# Antibody Fv design against a secondary thiamine-phosphate synthase enzyme

The target was a secondary thiamine-phosphate synthase enzyme from Sphaerobacteraceae.

Target sequence: MIRTTRVVVKIGGGYEMHDLTELVSGAIAESECRAGIVTVFVSHTTAAVTISEYEPGLIADIGPALERIAPAEIRYRHNALNHDDNAHSHLQSSIIGPSLVVPFDGGRLELGTWQRIVLIDGDTHPRDRQVVIQVMGE

Starting Fv, numbered sequentially along each chain: VH: EVQLVQSGAEVKKPGESLKISCRGSGYTFTSYWIGWVRQMPGKGLEWMGIINPGRGHSRYSPSFQGQVTISADKSINTAYLQWSSLKASDTAMYYCARGLFYVSVDPDYRPYWGQGTLVTVSS VL: DIQMTQSPSSLSASVGDRVTITCRASQSISSFVNWYQQKPGKTPKLLIYAADDLESGVPSRFSGSGSGTDFTLTISSLQPEDFATYYCQQGYGFLYTSFGQGTKVEIK

In silico complex, binder last:
Amino acid sequence: MIRTTRVVVKIGGGYEMHDLTELVSGAIAESECRAGIVTVFVSHTTAAVTISEYEPGLIADIGPALERIAPAEIRYRHNALNHDDNAHSHLQSSIIGPSLVVPFDGGRLELGTWQRIVLIDGDTHPRDRQVVIQVMGE
Amino acid sequence: EVQLVQSGAEVKKPGESLKISCRGSGYTFTSYWIGWVRQMPGKGLEWMGIINPGRGHSRYSPSFQGQVTISADKSINTAYLQWSSLKASDTAMYYCARGLFYVSVDPDYRPYWGQGTLVTVSS
Amino acid sequence: DIQMTQSPSSLSASVGDRVTITCRASQSISSFVNWYQQKPGKTPKLLIYAADDLESGVPSRFSGSGSGTDFTLTISSLQPEDFATYYCQQGYGFLYTSFGQGTKVEIK
Repeated sequence: MIRTTRVVVKIGGGYEMHDLTELVSGAIAESECRAGIVTVFVSHTTAAVTISEYEPGLIADIGPALERIAPAEIRYRHNALNHDDNAHSHLQSSIIGPSLVVPFDGGRLELGTWQRIVLIDGDTHPRDRQVVIQVMGE
Repeated sequence: EVQLVQSGAEVKKPGESLKISCRGSGYTFTSYWIGWVRQMPGKGLEWMGIINPGRGHSRYSPSFQGQVTISADKSINTAYLQWSSLKASDTAMYYCARGLFYVSVDPDYRPYWGQGTLVTVSS
Repeated sequence: DIQMTQSPSSLSASVGDRVTITCRASQSISSFVNWYQQKPGKTPKLLIYAADDLESGVPSRFSGSGSGTDFTLTISSLQPEDFATYYCQQGYGFLYTSFGQGTKVEIK
């Protein structure tokens, strides 16, 4: 059985992180599948999904860490060619990834105690982010 | 066009049983959960519970657990709300609805409401 | 369960007034809030979904805002047909929903 839910998450950019775990668990419960996999996909080039501890110190650390990889305040050809200011977010999203898959059993995600499914947005403007949650299971 | 059509108004006495219905059309009935909402006279909207009409599984708000039975007959695209013994406090408008449990841009997950069934329970 | 606390419970306003109704969730629910208008004897009508998205056919004088725990419905210039009861509703808790207690908007 495949059940797809499309939700909009409104997020302010600037390395905001949103905990999606309850939404994903809810989609599994709604599907009434007992075991399988769930795909989480953000259908945007400037946002990413990953698994992280959802803890205030780590949330504060993510921006500086991403800045060391693809800083917002340097020259990028993307920005110059497109008159834009968000090349760093495109690169960060490409490096982290726009999707992940979590197995579930007994109707519950196979997450460790400290693991949360998180949306990260390094863009320069507030945006509506479509998140696709697709449950495949029995 | 998605439609939820409910059974007509009921006038009952305390202690009587009642089963009201909600018939879905214009969509695949078994693919969407159906919920029930109570509105007591002059009061707000209260979520009662939901059913997966494809699997027949119901879930209830804690306030309504054990007070009502939610069921469905998928062969006639109909969900039901049932009391075994009505009380005067069951006097209310009852709505069925699809899609109350999602905030989505997809039209298939937007809320659709039945027209309501007025239940009056009095001696 | 996620509780939605709506304020005020009622208000009196004149045609042309700006009206603001607030709703607070007991936990963060991101932007997963709907707003409904209900007139006596009628089914609830969806006005706003996803906190700030206007439903098709709803006049642009209606707007929504907020995220997390605090949400607002605004009517920029109240019209005679807007005298009704308004409800917020959370869509965050899959398979379980809840409504604010309602705000009755009455003519002054």

All structures and outcomes here were computed, and none was measured in the laboratory.

1. Heavy-chain H57->G removed a CDR-H2 histidine that lay against target E32 and hydrogen-bonded to it. Predicted affinity was far lower than for the starting design, which was kept. The complex could not be modelled reliably, but losing a partner for E32 and loosening the loop with glycine may both have hurt.

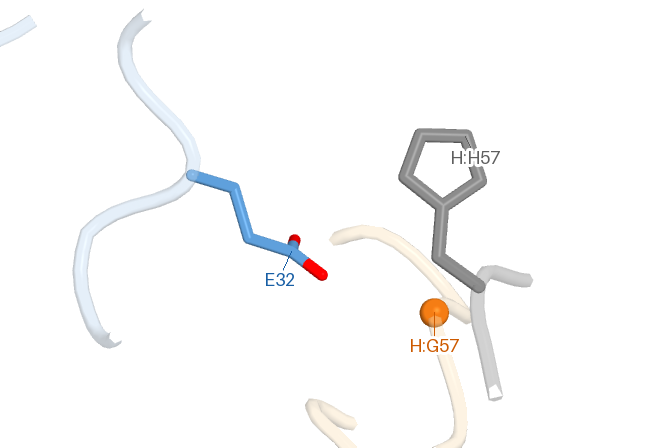
Heavy-chain H57->G beside target E32, with the old side chain gray, the new one orange and the target blue. In every panel, a dashed line is a polar contact in that particular model; the text counts only contacts that most of the models share.

2. Heavy-chain V103->P + light-chain A50->Q changed a CDR-H3 valine that grazed target V7 and V8 and a CDR-L2 alanine that just reached target K10. The mutant came out ahead in the prediction and became the best design so far. The proline rested against target V7 and L23, while the glutamine only brushed V8 and K10. Closer hydrophobic contact and a stiffer loop could explain the gain, though neither swap was tested alone.

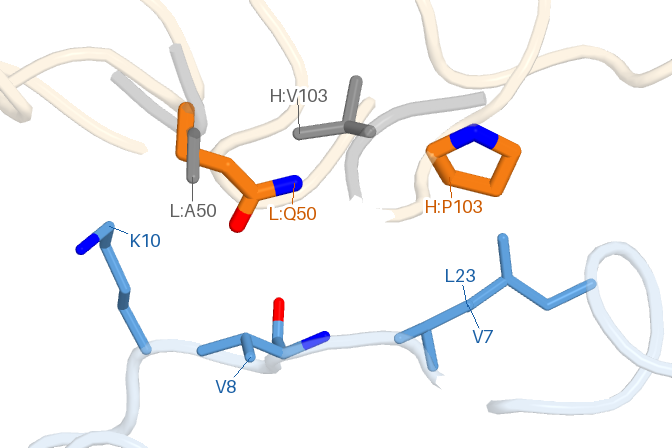
Heavy-chain V103->P + light-chain A50->Q with target V7, V8, K10 and L23.

3. Light-chain F94->E put an acid in place of a CDR-L3 ring that touched target T5 on a strand and L23, G26, A27 and E30 on the helix. Computed binding stayed about level, and the swap was not kept. The glutamate lay along target S25, G26 and A29. Heavy-chain Y102 lost its hold on target E30, while light-chain S30 gained a hydrogen bond to target H18, so a rearranged interface may have offset the losses.

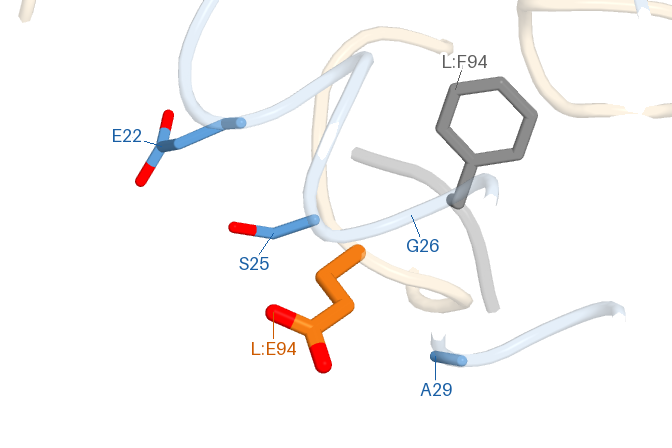
Light-chain F94->E with target E22, S25, G26 and A29, the old binder superimposed on the new pose.

4. Light-chain D52->W replaced a CDR-L2 aspartate that sat against target K10 and formed a salt bridge with it. This mutant was far inferior by the score to the best design so far. Its placement was too uncertain to assign contacts. Tryptophan could not balance the lysine's charge, and its bulk may have added to the cost.

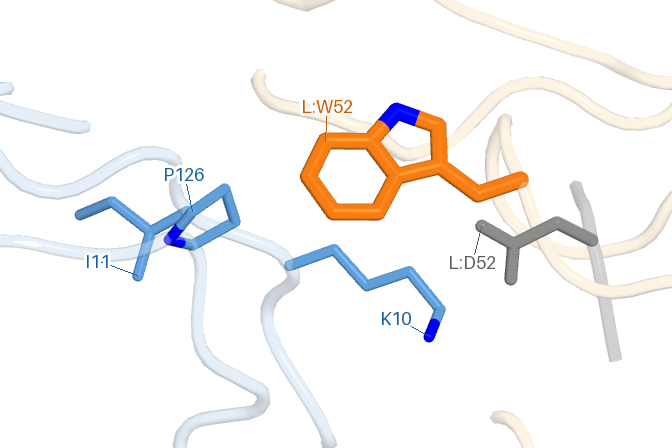
Light-chain D52->W with target K10, I11 and P126.

5. Light-chain S31->W + F32->W enlarged neighboring CDR-L1 residues that touched target K10 and L23, respectively. Computed binding went down sharply. Light-chain W31 spread over target V9, K10 and H18, but W32 only skimmed V7 and V8, and both it and light-chain Y92 lost their packing against target L23. The large rings may have propped the light chain away from the helix, although the blame could not be divided between them.

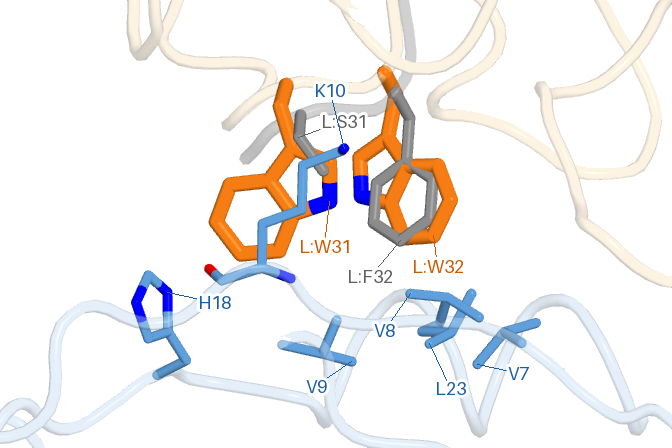
Light-chain S31->W + F32->W with target V7, V8, V9, K10, H18 and L23.

6. Light-chain L95->Y exchanged a CDR-L3 leucine that nestled against target A29 and E30, near the end of the helix. The mutant came out far behind in the prediction. No dependable bound structure emerged, so a poor fit for the longer, rigid side chain was only a guess.

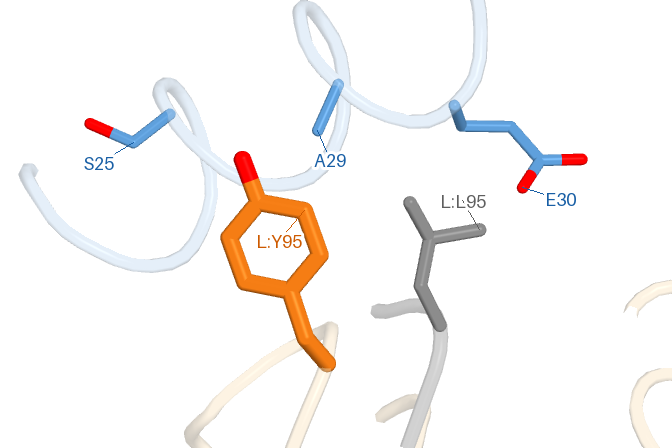
Light-chain L95->Y with target S25, A29 and E30.

7. Heavy-chain F101->H altered a CDR-H3 residue that made no consistent contact with the target. Predicted affinity was higher, and the swap joined the best design so far. The histidine made no lasting contact either, so the contacts did not explain the gain.

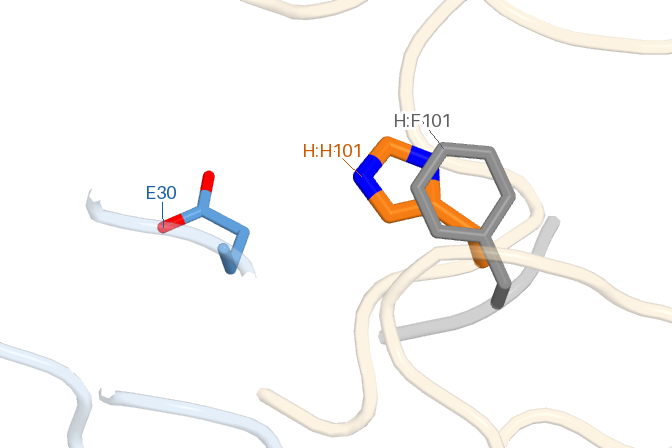
Heavy-chain F101->H with target E30.

8. Light-chain F94->H put a smaller, polar ring where phenylalanine covered target T5, L23, G26, A27 and E30. Computed binding went down. The histidine touched target G26 and hydrogen-bonded to the backbone of E22, while light-chain Y92 lost its bond to E22 and heavy-chain P103 left target V7. Glutamate had shed similar packing without a clear penalty, so these knock-on losses may have made the difference.

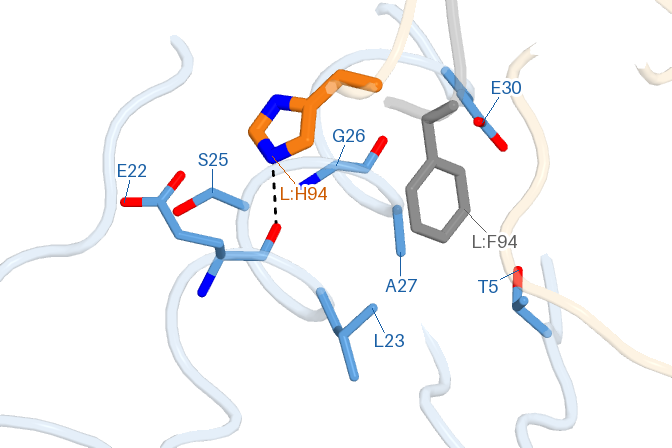
Light-chain F94->H with target T5, E22, L23, S25, G26, A27 and E30.

9. Light-chain S30->I replaced a CDR-L1 serine in only glancing contact with target H18. The mutant was superior by the score and was carried forward. The isoleucine settled against target V9 and H18, light-chain F32 gained contact with V8 and V9, and heavy-chain Y109 formed a hydrogen bond to target R3. Better burial of the strand's valines probably outweighed the contacts lost by heavy-chain S31 and V105 and light-chain Q50.

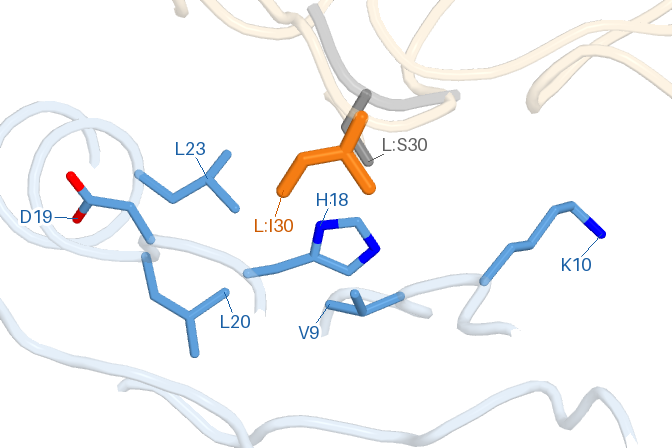
Light-chain S30->I with target V9, K10, H18, D19, L20 and L23.

10. Light-chain Y92->Q removed a CDR-L3 tyrosine that lay over target E22 and L23 and hydrogen-bonded to E22. Predicted affinity was lower than for the best design so far. The glutamine scarcely reached either residue, and light-chain F32 slipped off target V9. A flexible amide apparently could not replace the ring's reach and flat surface.

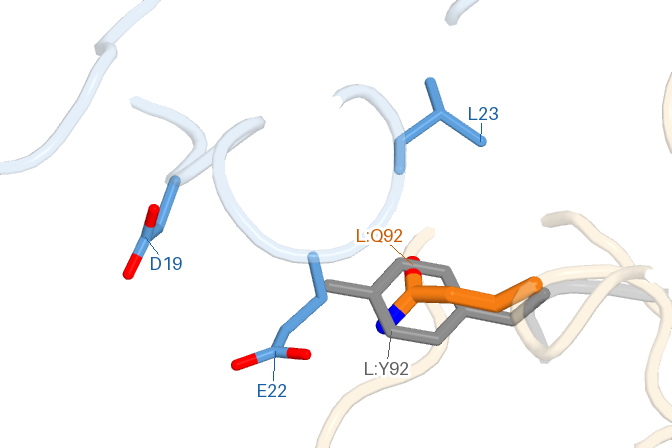
Light-chain Y92->Q with target D19, E22 and L23.

11. Light-chain L95->D introduced a short acid where leucine met target A29 and E30. Computed binding went down steeply. The aspartate only grazed A29, and despite some new contacts elsewhere, heavy-chain P103 and light-chain F32 lost target V7 and V9, respectively. Repulsion from E30 may have contributed, and the tyrosine result suggested that leucine's shape and nonpolar character both mattered.

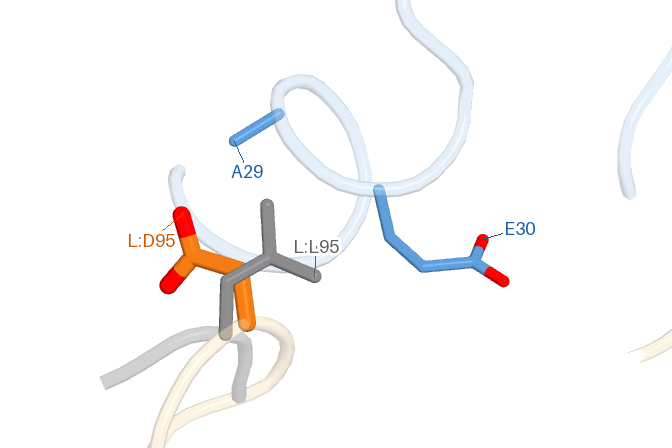
Light-chain L95->D with target A29 and E30.

12. Heavy-chain S104->T added a methyl group to a CDR-H3 serine that lightly touched target R6. The mutant came out about even in the prediction, and serine stayed. The threonine merely brushed target R6 and V8, probably burying too little to matter.

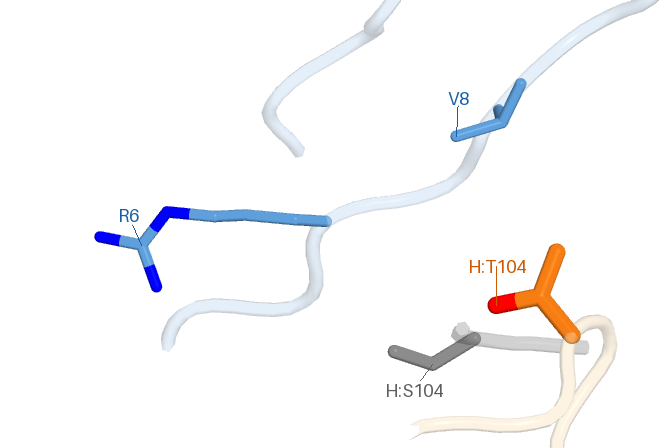
Heavy-chain S104->T with target R6 and V8.

13. Heavy-chain W33->K replaced a CDR-H1 tryptophan that leaned on target E30 and E32 and hydrogen-bonded to the E30 backbone. The result was inferior by the score. The lysine kept that bond and formed salt bridges with both glutamates, but the ring's packing vanished, as did the bridge from heavy-chain R59 to E32. The new charge seemingly displaced an existing partner while covering less surface.

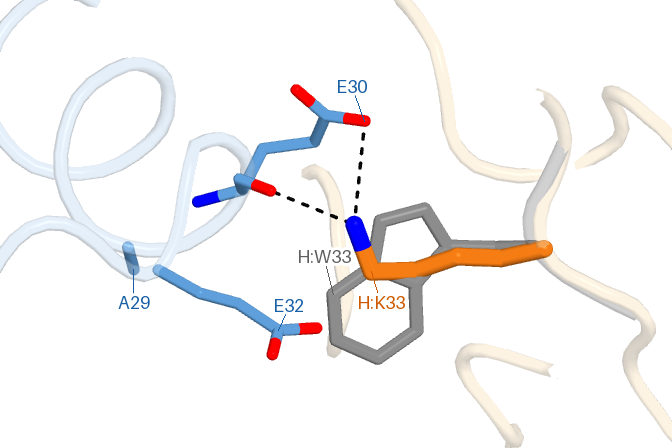
Heavy-chain W33->K with target A29, E30 and E32.

14. Heavy-chain H101->R + light-chain F94->V changed a histidine that by then just reached target E30, and the ring spanning target T5, L23, G26, A27 and E30. The pair came out behind in the prediction. The arginine formed a salt bridge with E30, but the valine retained only G26. Among other shifts, heavy-chain R59 lost its bridge to target E32 and heavy-chain P103 left target V7. The losses plausibly outweighed the gains, though neither swap was isolated.

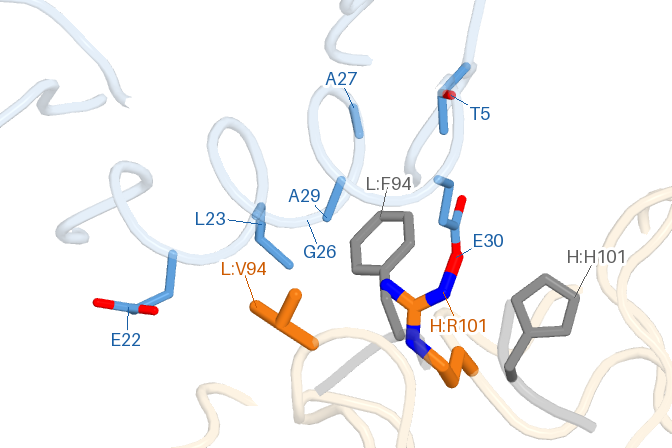
Heavy-chain H101->R + light-chain F94->V with target T5, E22, L23, G26, A27, A29 and E30.

The best design overall was mutant 9, carrying heavy-chain F101->H + V103->P and light-chain S30->I + A50->Q. Its predicted affinity was far higher than the starting design's, and its interface was modelled with confidence.

Final sequence: VH: EVQLVQSGAEVKKPGESLKISCRGSGYTFTSYWIGWVRQMPGKGLEWMGIINPGRGHSRYSPSFQGQVTISADKSINTAYLQWSSLKASDTAMYYCARGLHYPSVDPDYRPYWGQGTLVTVSS VL: DIQMTQSPSSLSASVGDRVTITCRASQSIISFVNWYQQKPGKTPKLLIYQADDLESGVPSRFSGSGSGTDFTLTISSLQPEDFATYYCQQGYGFLYTSFGQGTKVEIK

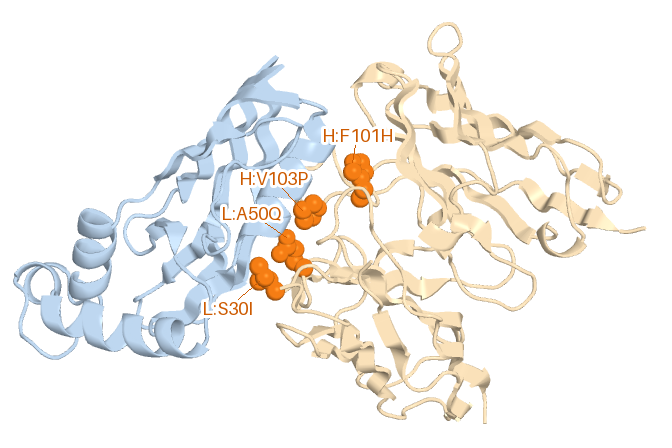
The whole final complex, with the target pale blue, the binder pale orange and the side chains that differ from the start as orange spheres.

The predictions favored a binder that covered the target's hydrophobic strand and helix surface around V7, V9 and L23. Nonpolar light-chain I30 and heavy-chain P103 did this alongside aromatic light-chain F32, Y92 and F94, although position 94 tolerated glutamate. Leucine at light-chain 95 suited target A29 and E30, and an acid at light-chain 52 suited K10. Target E30 and E32 were held by the rings of heavy-chain W33 and Y102 and by polar or basic heavy-chain N52, R55, H57 and R59. Histidine was preferred to phenylalanine at heavy-chain 101 for no evident reason. The predictions argued against glycine at heavy-chain 57, extra bulk at light-chain 52, 95 or the 31 and 32 pair, an acid at light-chain 95, and giving up aromatic packing in exchange for salt bridges.